Scientist: The target is a pyridoxamine 5'-phosphate oxidase-like protein from Actinomycetes, possibly one domain of it: MISLDTLALQRTVLLETRKRDGSWVATPVSIVADAGRAYFRSYDAAGKAKRLRNFPQVRVAPCTMRGRPTGPAVAGSARLLSDEEAAPVRRMLAAKHPVLHGRLVPALHRRKGWTTLHYELTLEPS

The starting binder is an antibody Fv, with heavy (HC) and light (LC) chains each numbered sequentially: VH: QVQLVESGGGVVQPGGSLRLSCAASGFISSNDFMHWVRQVPGKGLEWVAIISLPNGNKYYADSVQGRFTISRDNSKKTLFLRMNSLRAEDTAVYYCAKDSLRTLGFDYWGQGTLVTVSS VL: DIQMTQSPSTLSASVGDRVTITCRASQGISDYLAWYQQKPGKAPKLLIYKATSLQSGVPSRFSGSGSGTEFTLTITSLQPEDFATYYCQQYSSPPTFGQGTKVEIK

Modelled complex:
Amino acid sequence: MISLDTLALQRTVLLETRKRDGSWVATPVSIVADAGRAYFRSYDAAGKAKRLRNFPQVRVAPCTMRGRPTGPAVAGSARLLSDEEAAPVRRMLAAKHPVLHGRLVPALHRRKGWTTLHYELTLEPS
Amino acid sequence: QVQLVESGGGVVQPGGSLRLSCAASGFISSNDFMHWVRQVPGKGLEWVAIISLPNGNKYYADSVQGRFTISRDNSKKTLFLRMNSLRAEDTAVYYCAKDSLRTLGFDYWGQGTLVTVSS
Amino acid sequence: DIQMTQSPSTLSASVGDRVTITCRASQGISDYLAWYQQKPGKAPKLLIYKATSLQSGVPSRFSGSGSGTEFTLTITSLQPEDFATYYCQQYSSPPTFGQGTKVEIK
């Protein structure tokens, strides 16, 4: 069973989300962990944000930089964070990837008018 | 450990209606999804419908959209398929099935119930 | 709509043989593929999920490989109980199944 600590060593993990028709999509997401809790982000208009509104049940797997899974997926759920809850998560994500993604990606999103959503990831116990 | 048992199959005339039931026993997670899958005797398998146990969202194959309704009772232990405007091509063995977050495949199936649409 | 095509449609084999069944998807499905075994009068039984993972209780002589559009189910030493029909199924879109491969004695 892959633990939260092991997944959090990854810069990116593979998040599997479920479409309305029951089928599954895998997308890479940035992950951070703090005090035994895990978090990830997604764009408001992105397909995964829509899928998570429909079904909060997810699977998460370790992956290569290109998104190929390198280990078994574990089941979990995603909870949308409030703006107040998201603030420290934004700082943790920026700190974990400070160079291009900590500064350039958020600036690009603001210029395009995209809203970024943040989620708490809870893994099912084994 | 999970067992699924279908009932309600039989012979009906074209244009008729029938309701299938699937009784579940054993552990069913509130996060599970339930499906109907059918098979013409001696032929291949066709997925029919899905219902999400968490929120009741439903989706149907194009071949049955508007004619079939998937539902469940309040306990979430009994799954139904209401079939209206039945056609000859709806003749099949109907299975209920459960997926899981572990496999994403159909890891539990019932033994099926036969529906024959014949004049 | 993603179509799944299996080959061969029928395969004759003896106990002890190595058999290989292939499944092709009309579009990329990553590893969202399952294999099922079905015996006459019975429901399908899950053998392989996520293209390569062995379901609990399934003998290790069964294995799956492939990703994208081409997938293979292999039985390394066919046993009497393995004579059955095998189906692949994708779940990258609304589920679709291959037409089946019947494995027969001889």

Where does it sit?

Colleague: On a surface of strands and loops, including target E16, R18, D21, W24, F55, Q57 and R59. Every structure and binding change here is a prediction, with nothing measured. Each trial is compared with the template, the best design so far.

Scientist: What comes of HC N55->I / LC Y32->F / LC P94->R?

Colleague: The combination is computed to be unfavorable. HC I55 loses the hydrogen bond to target N54's backbone, and LC F32, lacking a hydroxyl, loses those to target E16 and A26. LC R94 only grazes target D21, where proline packed. Extra nonpolar contact apparently fails to repay these losses.

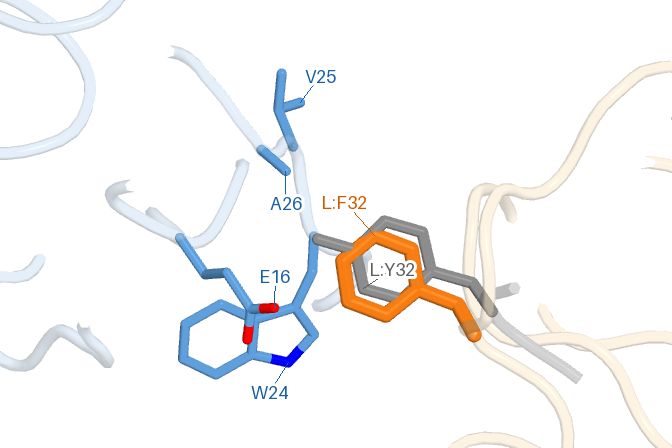
LC Y32->F near target E16, W24 and A26, with the old side chain gray, the new one orange and target residues blue. These views use one predicted model apiece and draw its polar contacts as dashes; the discussion ignores those that don't recur across predictions.

Scientist: And HC Y59->W / HC L104->F?

Colleague: That pair is far inferior by the score, and no reliable pose emerges. HC Y59 lay against target R20 and D21, and HC L104 against target W24 and R59. Either larger side chain might crowd its neighbors.

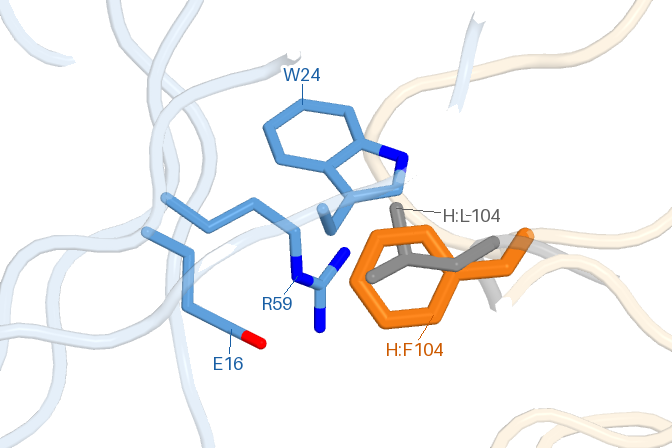
HC L104->F beside target E16, W24 and R59.

Scientist: What about LC D31->M alone?

Colleague: It is computed to be unfavorable. The CDR-L1 aspartate only brushed target P69, and methionine finds no lasting partner. LC Y32 stops packing against target E16, but the HC gains contacts, so the cause is unclear.

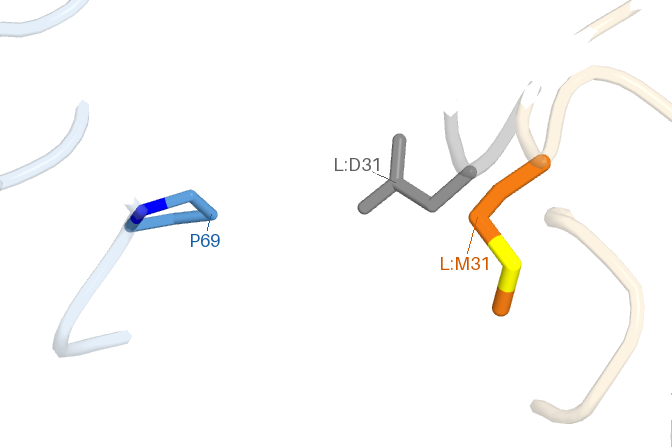
LC D31->M near target P69.

Scientist: How does HC P54->W fare?

Colleague: By the score it is far superior, and it becomes the template. Proline in CDR-H2 scarcely reached target Q57, whereas tryptophan rests against both P56 and Q57. Its broad ring probably covers surface that proline left exposed.

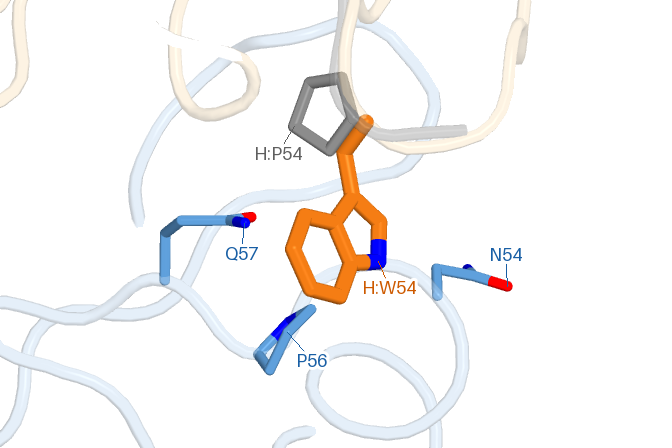
HC P54->W beside target N54, P56 and Q57.

Scientist: Suppose we take HC H35->E / HC R102->D?

Colleague: The result is computed to be highly unfavorable, with no dependable placement. HC H35 was marginally in contact with target R18, and HC R102 bonded to target R59 through its backbone. Acids might seem suited to those arginines, but burying charge or disturbing CDR-H3 could outweigh any attraction.

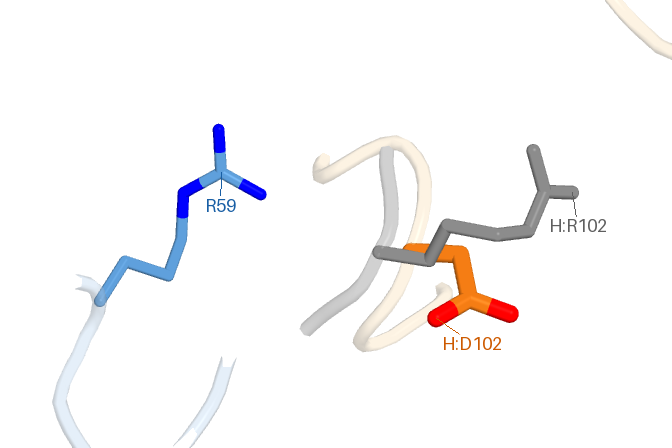
HC R102->D near target R59, with the variant laid onto the earlier design's pose.

Scientist: What does HC N31->F / HC L104->P do?

Colleague: It is superior by the score, so both mutations carry forward. HC N31 contacted only target Q57. Phenylalanine bonds to Q57 through its backbone and also packs across target G76, S77, E124 and P125, while HC S29 gains a hydrogen bond to E124. In CDR-H3, proline keeps leucine's contact with target R59 but gives up W24. The wider footprint may help, though neither mutation is isolated.

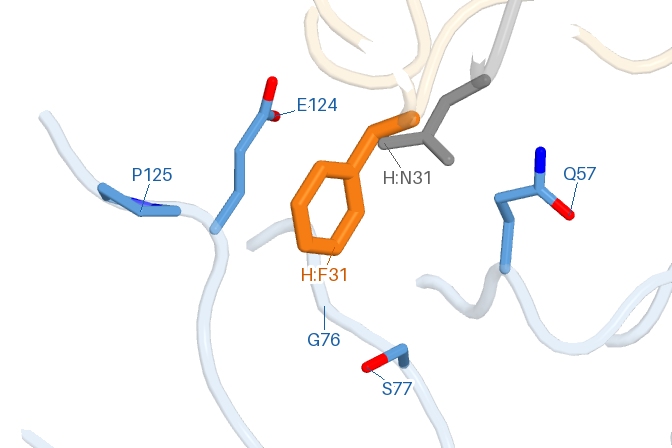
HC N31->F among target Q57, G76, S77, E124 and P125.

Scientist: Does HC I50->L matter?

Colleague: It is computed to be about neutral, and isoleucine stays. Faint contacts with target R18 and G22 give way to packing against target F55. Either aliphatic shape seems acceptable in this part of CDR-H2.

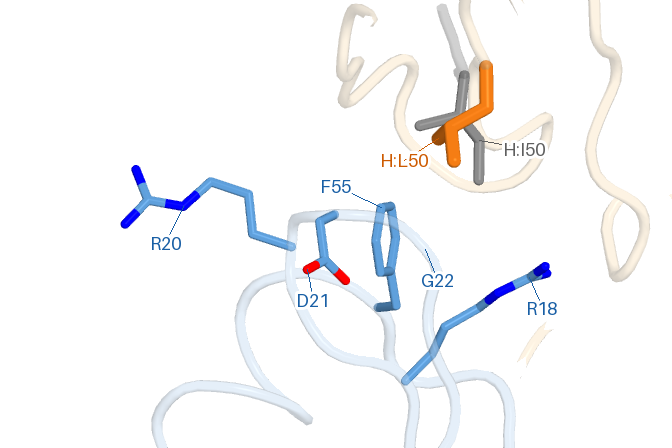
HC I50->L near target R18, G22 and F55.

Scientist: How about HC K58->T / HC P104->L?

Colleague: This trial is far inferior by the score. HC position 58 has no persistent target contact either way. Leucine regains target W24, but HC R102 loses the salt bridge, backbone hydrogen bond and packing it has with target E124 in the template. Proline may hold CDR-H3 in a shape that reaches E124, although the threonine could contribute to the drop.

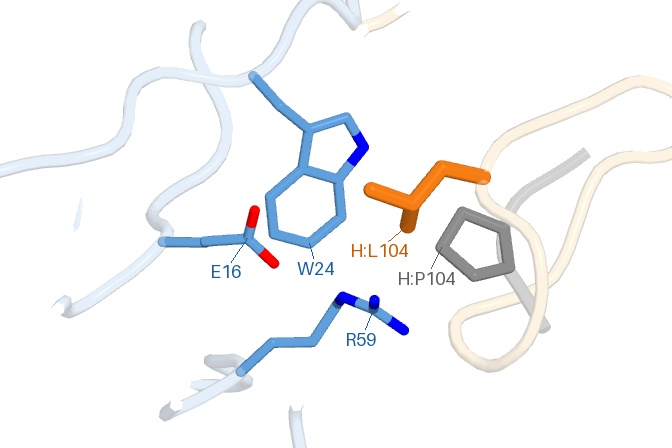
HC P104->L beside target E16, W24 and R59.

Scientist: What happens with HC S30->Q / HC Y59->H / LC S92->Q?

Colleague: They come out roughly level by the score, leaving the template unchanged. Histidine preserves tyrosine's packing on target R20 and D21, so a smaller ring appears sufficient. Like the serines, HC Q30 only skims target Q57, and LC Q92 target S23 and W24.

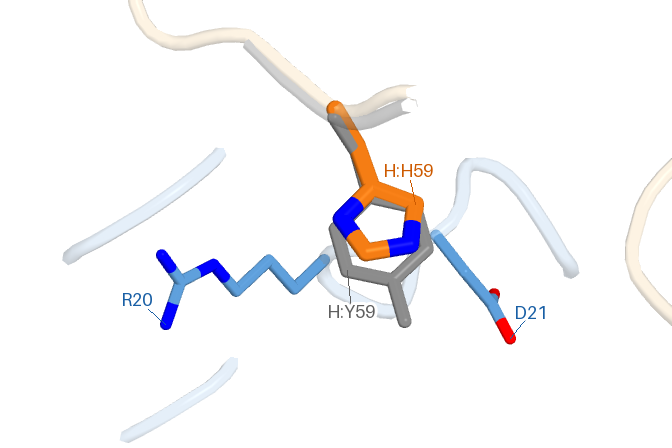
HC Y59->H beside target R20 and D21.

Scientist: And HC S30->Q / LC K50->R?

Colleague: Together they are computed to be unfavorable. HC Q30 loses serine's faint contact with target Q57. LC R50 retains lysine's salt bridge to target E16 but also sits near the positive target R59. Repulsion is plausible, though the starting design had lysine near R59 too.

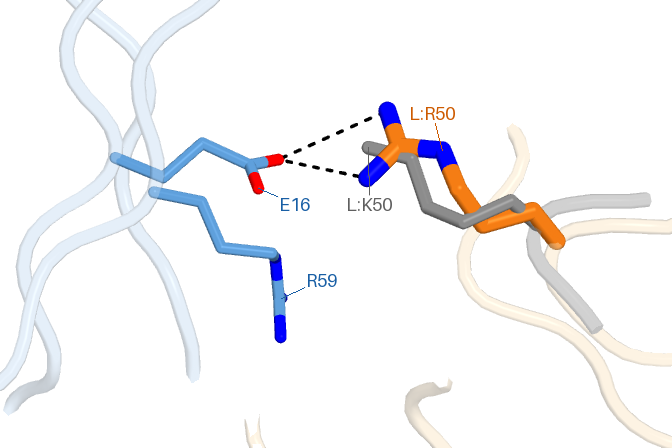
LC K50->R near target E16 and R59.

Scientist: What of HC F33->L / HC S52->R / HC Y59->R?

Colleague: By the score that set is far inferior, and its pose is uncertain. HC F33 packed against target R18, F55 and Q57, while HC S52 touched F55 and hydrogen-bonded to Q57. HC Y59 lay on target R20 and D21. Removing two rings and adding two long cations near target arginines could spoil both fit and charge balance.

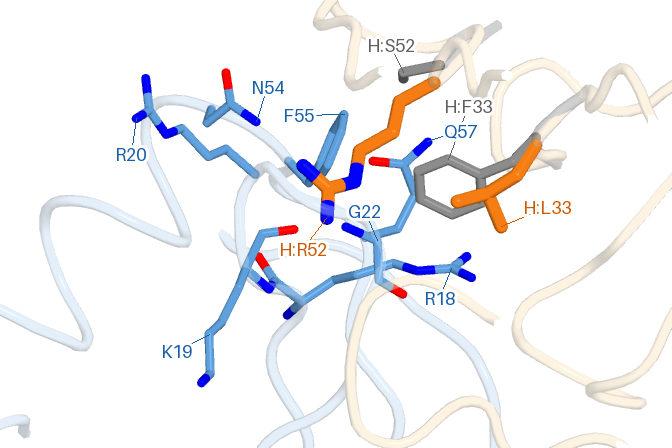
HC S52->R / HC F33->L near target R18, R20, F55 and Q57, with the variant laid onto the earlier design's pose.

Scientist: Where does HC D32->N / HC N55->R / LC Y91->V land?

Colleague: It is inferior by the score. HC N32 removes a like-charge pairing with target E124, but HC R55 forfeits the hydrogen bond to target N54's backbone. LC V91 keeps the backbone bond to target W24 while losing tyrosine's packing there. HC S29 and F31 also lose hydrogen bonds, so the losses may outweigh the charge relief.

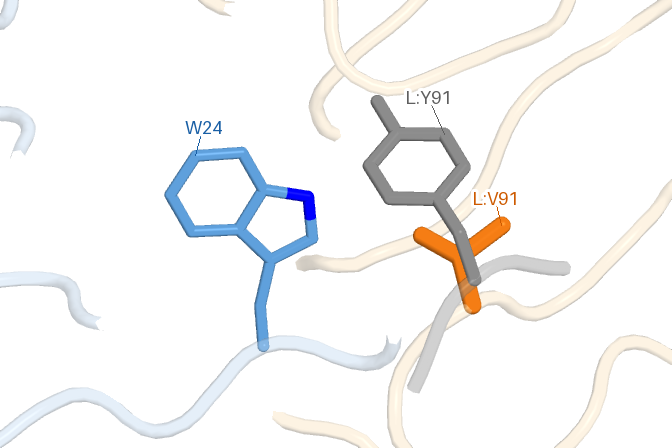
LC Y91->V beside target W24.

Scientist: How does HC I50->R / HC S52->Y compare?

Colleague: It is computed to be strongly unfavorable, and no trustworthy pose remains. Arginine at HC 50 puts positive charge near target R18, which isoleucine only grazed. Tyrosine replaces the small serine against target F55 and Q57. Both trials enlarging HC 52 suggest tight space, though neither isolates it.

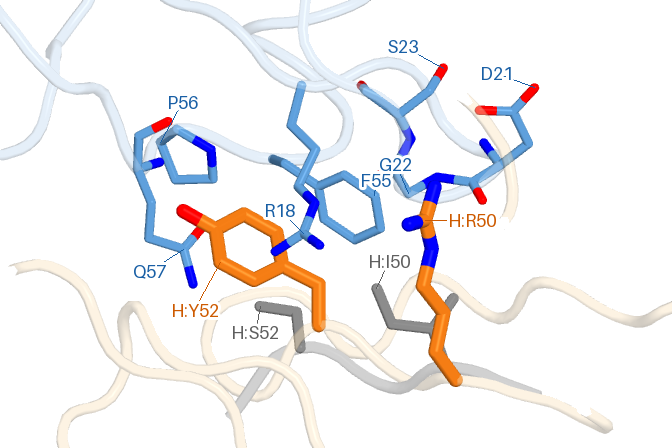
HC S52->Y / HC I50->R near target R18, F55 and Q57, with the variant laid onto the earlier design's pose.

Scientist: What about HC R102->K / LC Y32->R / LC S92->G?

Colleague: The trio is far inferior by the score. HC K102 still touches target E124 but loses arginine's salt bridge there and the hydrogen bonds to target R59, E124 and P125. LC R32 replaces tyrosine's hydrogen bond to target E16 with a salt bridge, while LC K50 loses its own. LC G92 sheds a faint contact with target W24. Preserving charge alone seems insufficient to preserve this network.

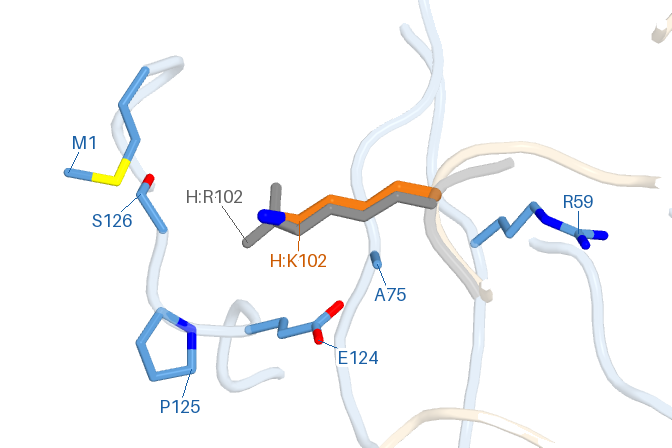
HC R102->K near target R59, E124 and P125.

Scientist: And LC Y91->R / LC P94->A / LC P95->A?

Colleague: This is computed to be favorable, and all three enter the template. LC R91 loses packing on target W24 but keeps the backbone bond and adds one to G22's backbone, despite lying near target R18. LC A94 still packs on target D21 and now bonds to it through its backbone, plausibly using the amide hydrogen proline lacks. LC A95 loses a faint D21 contact, while HC W47 and I50 gain packing there.

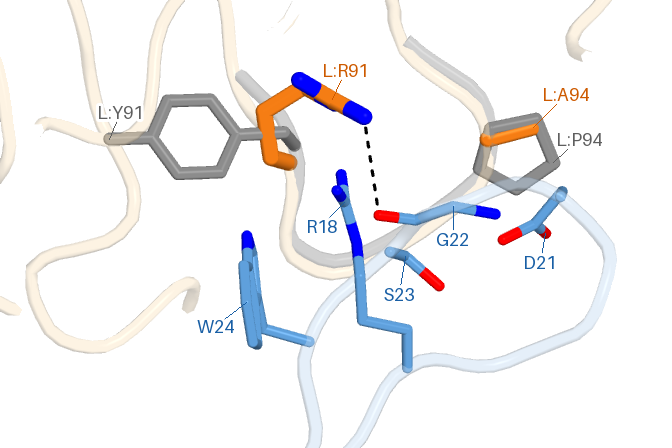
LC Y91->R / LC P94->A near target R18, D21, G22 and W24.

Scientist: What does LC R91->T change?

Colleague: It is computed to be essentially neutral, so arginine remains. Threonine keeps the backbone bond to target W24, shedding both the G22 bond and the like charge near R18, which may cancel out. This suggests the previous gain does not require arginine.

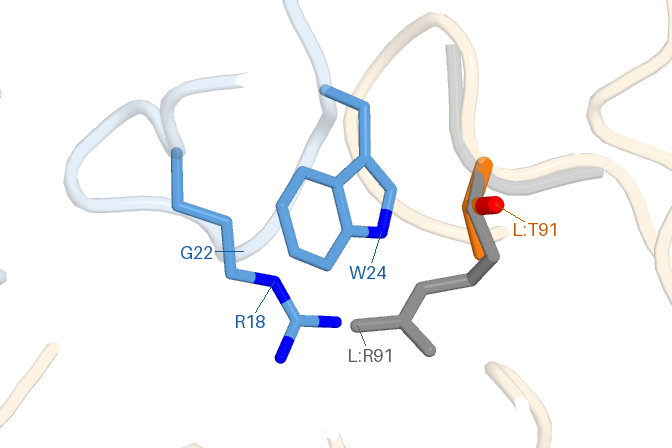
LC R91->T near target R18, G22 and W24.

Scientist: Which design is best overall?

Colleague: The one with HC N31->F / HC P54->W / HC L104->P / LC Y91->R / LC P94->A / LC P95->A. It is far superior to the start by the score, with a confidently predicted interface: VH: QVQLVESGGGVVQPGGSLRLSCAASGFISSFDFMHWVRQVPGKGLEWVAIISLWNGNKYYADSVQGRFTISRDNSKKTLFLRMNSLRAEDTAVYYCAKDSLRTPGFDYWGQGTLVTVSS VL: DIQMTQSPSTLSASVGDRVTITCRASQGISDYLAWYQQKPGKAPKLLIYKATSLQSGVPSRFSGSGSGTEFTLTITSLQPEDFATYYCQQRSSAATFGQGTKVEIK

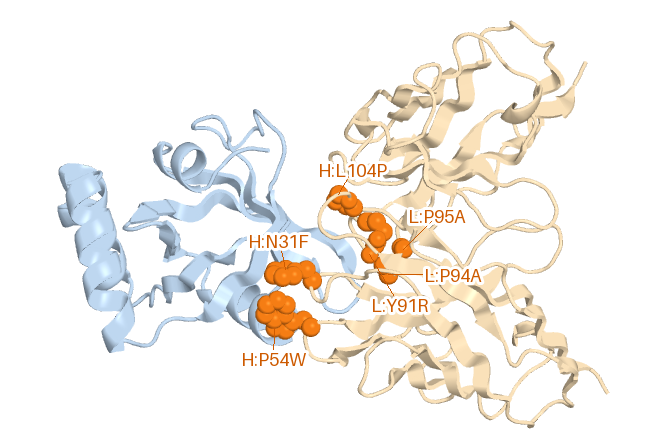
The final complex, with the target pale blue, the binder pale orange and side chains differing from the start as orange spheres.

Scientist: So what does this target want from a binder?

Colleague: The predictions favor broad aromatic coverage around target Q57. HC W54 has the clearest support, alongside HC F31 and F33. In CDR-H3, they favor HC P104 with HC R102 reaching target E124, while HC D99 pairs with target R18 and HC L101 packs on target W24.

They also favor keeping polar partners, HC N55 for target N54 and LC Y32 and K50 for target E16, plus a CDR-L3 backbone that can bond to target D21 and W24. HC 50 accepts isoleucine or leucine, HC 59 tyrosine or histidine, and LC 91 arginine or threonine.

On evidence from combined mutations, the predictions argue against enlarging HC S52, placing acids at HC 35 and 102, and giving up established hydrogen bonds for extra bulk or charge.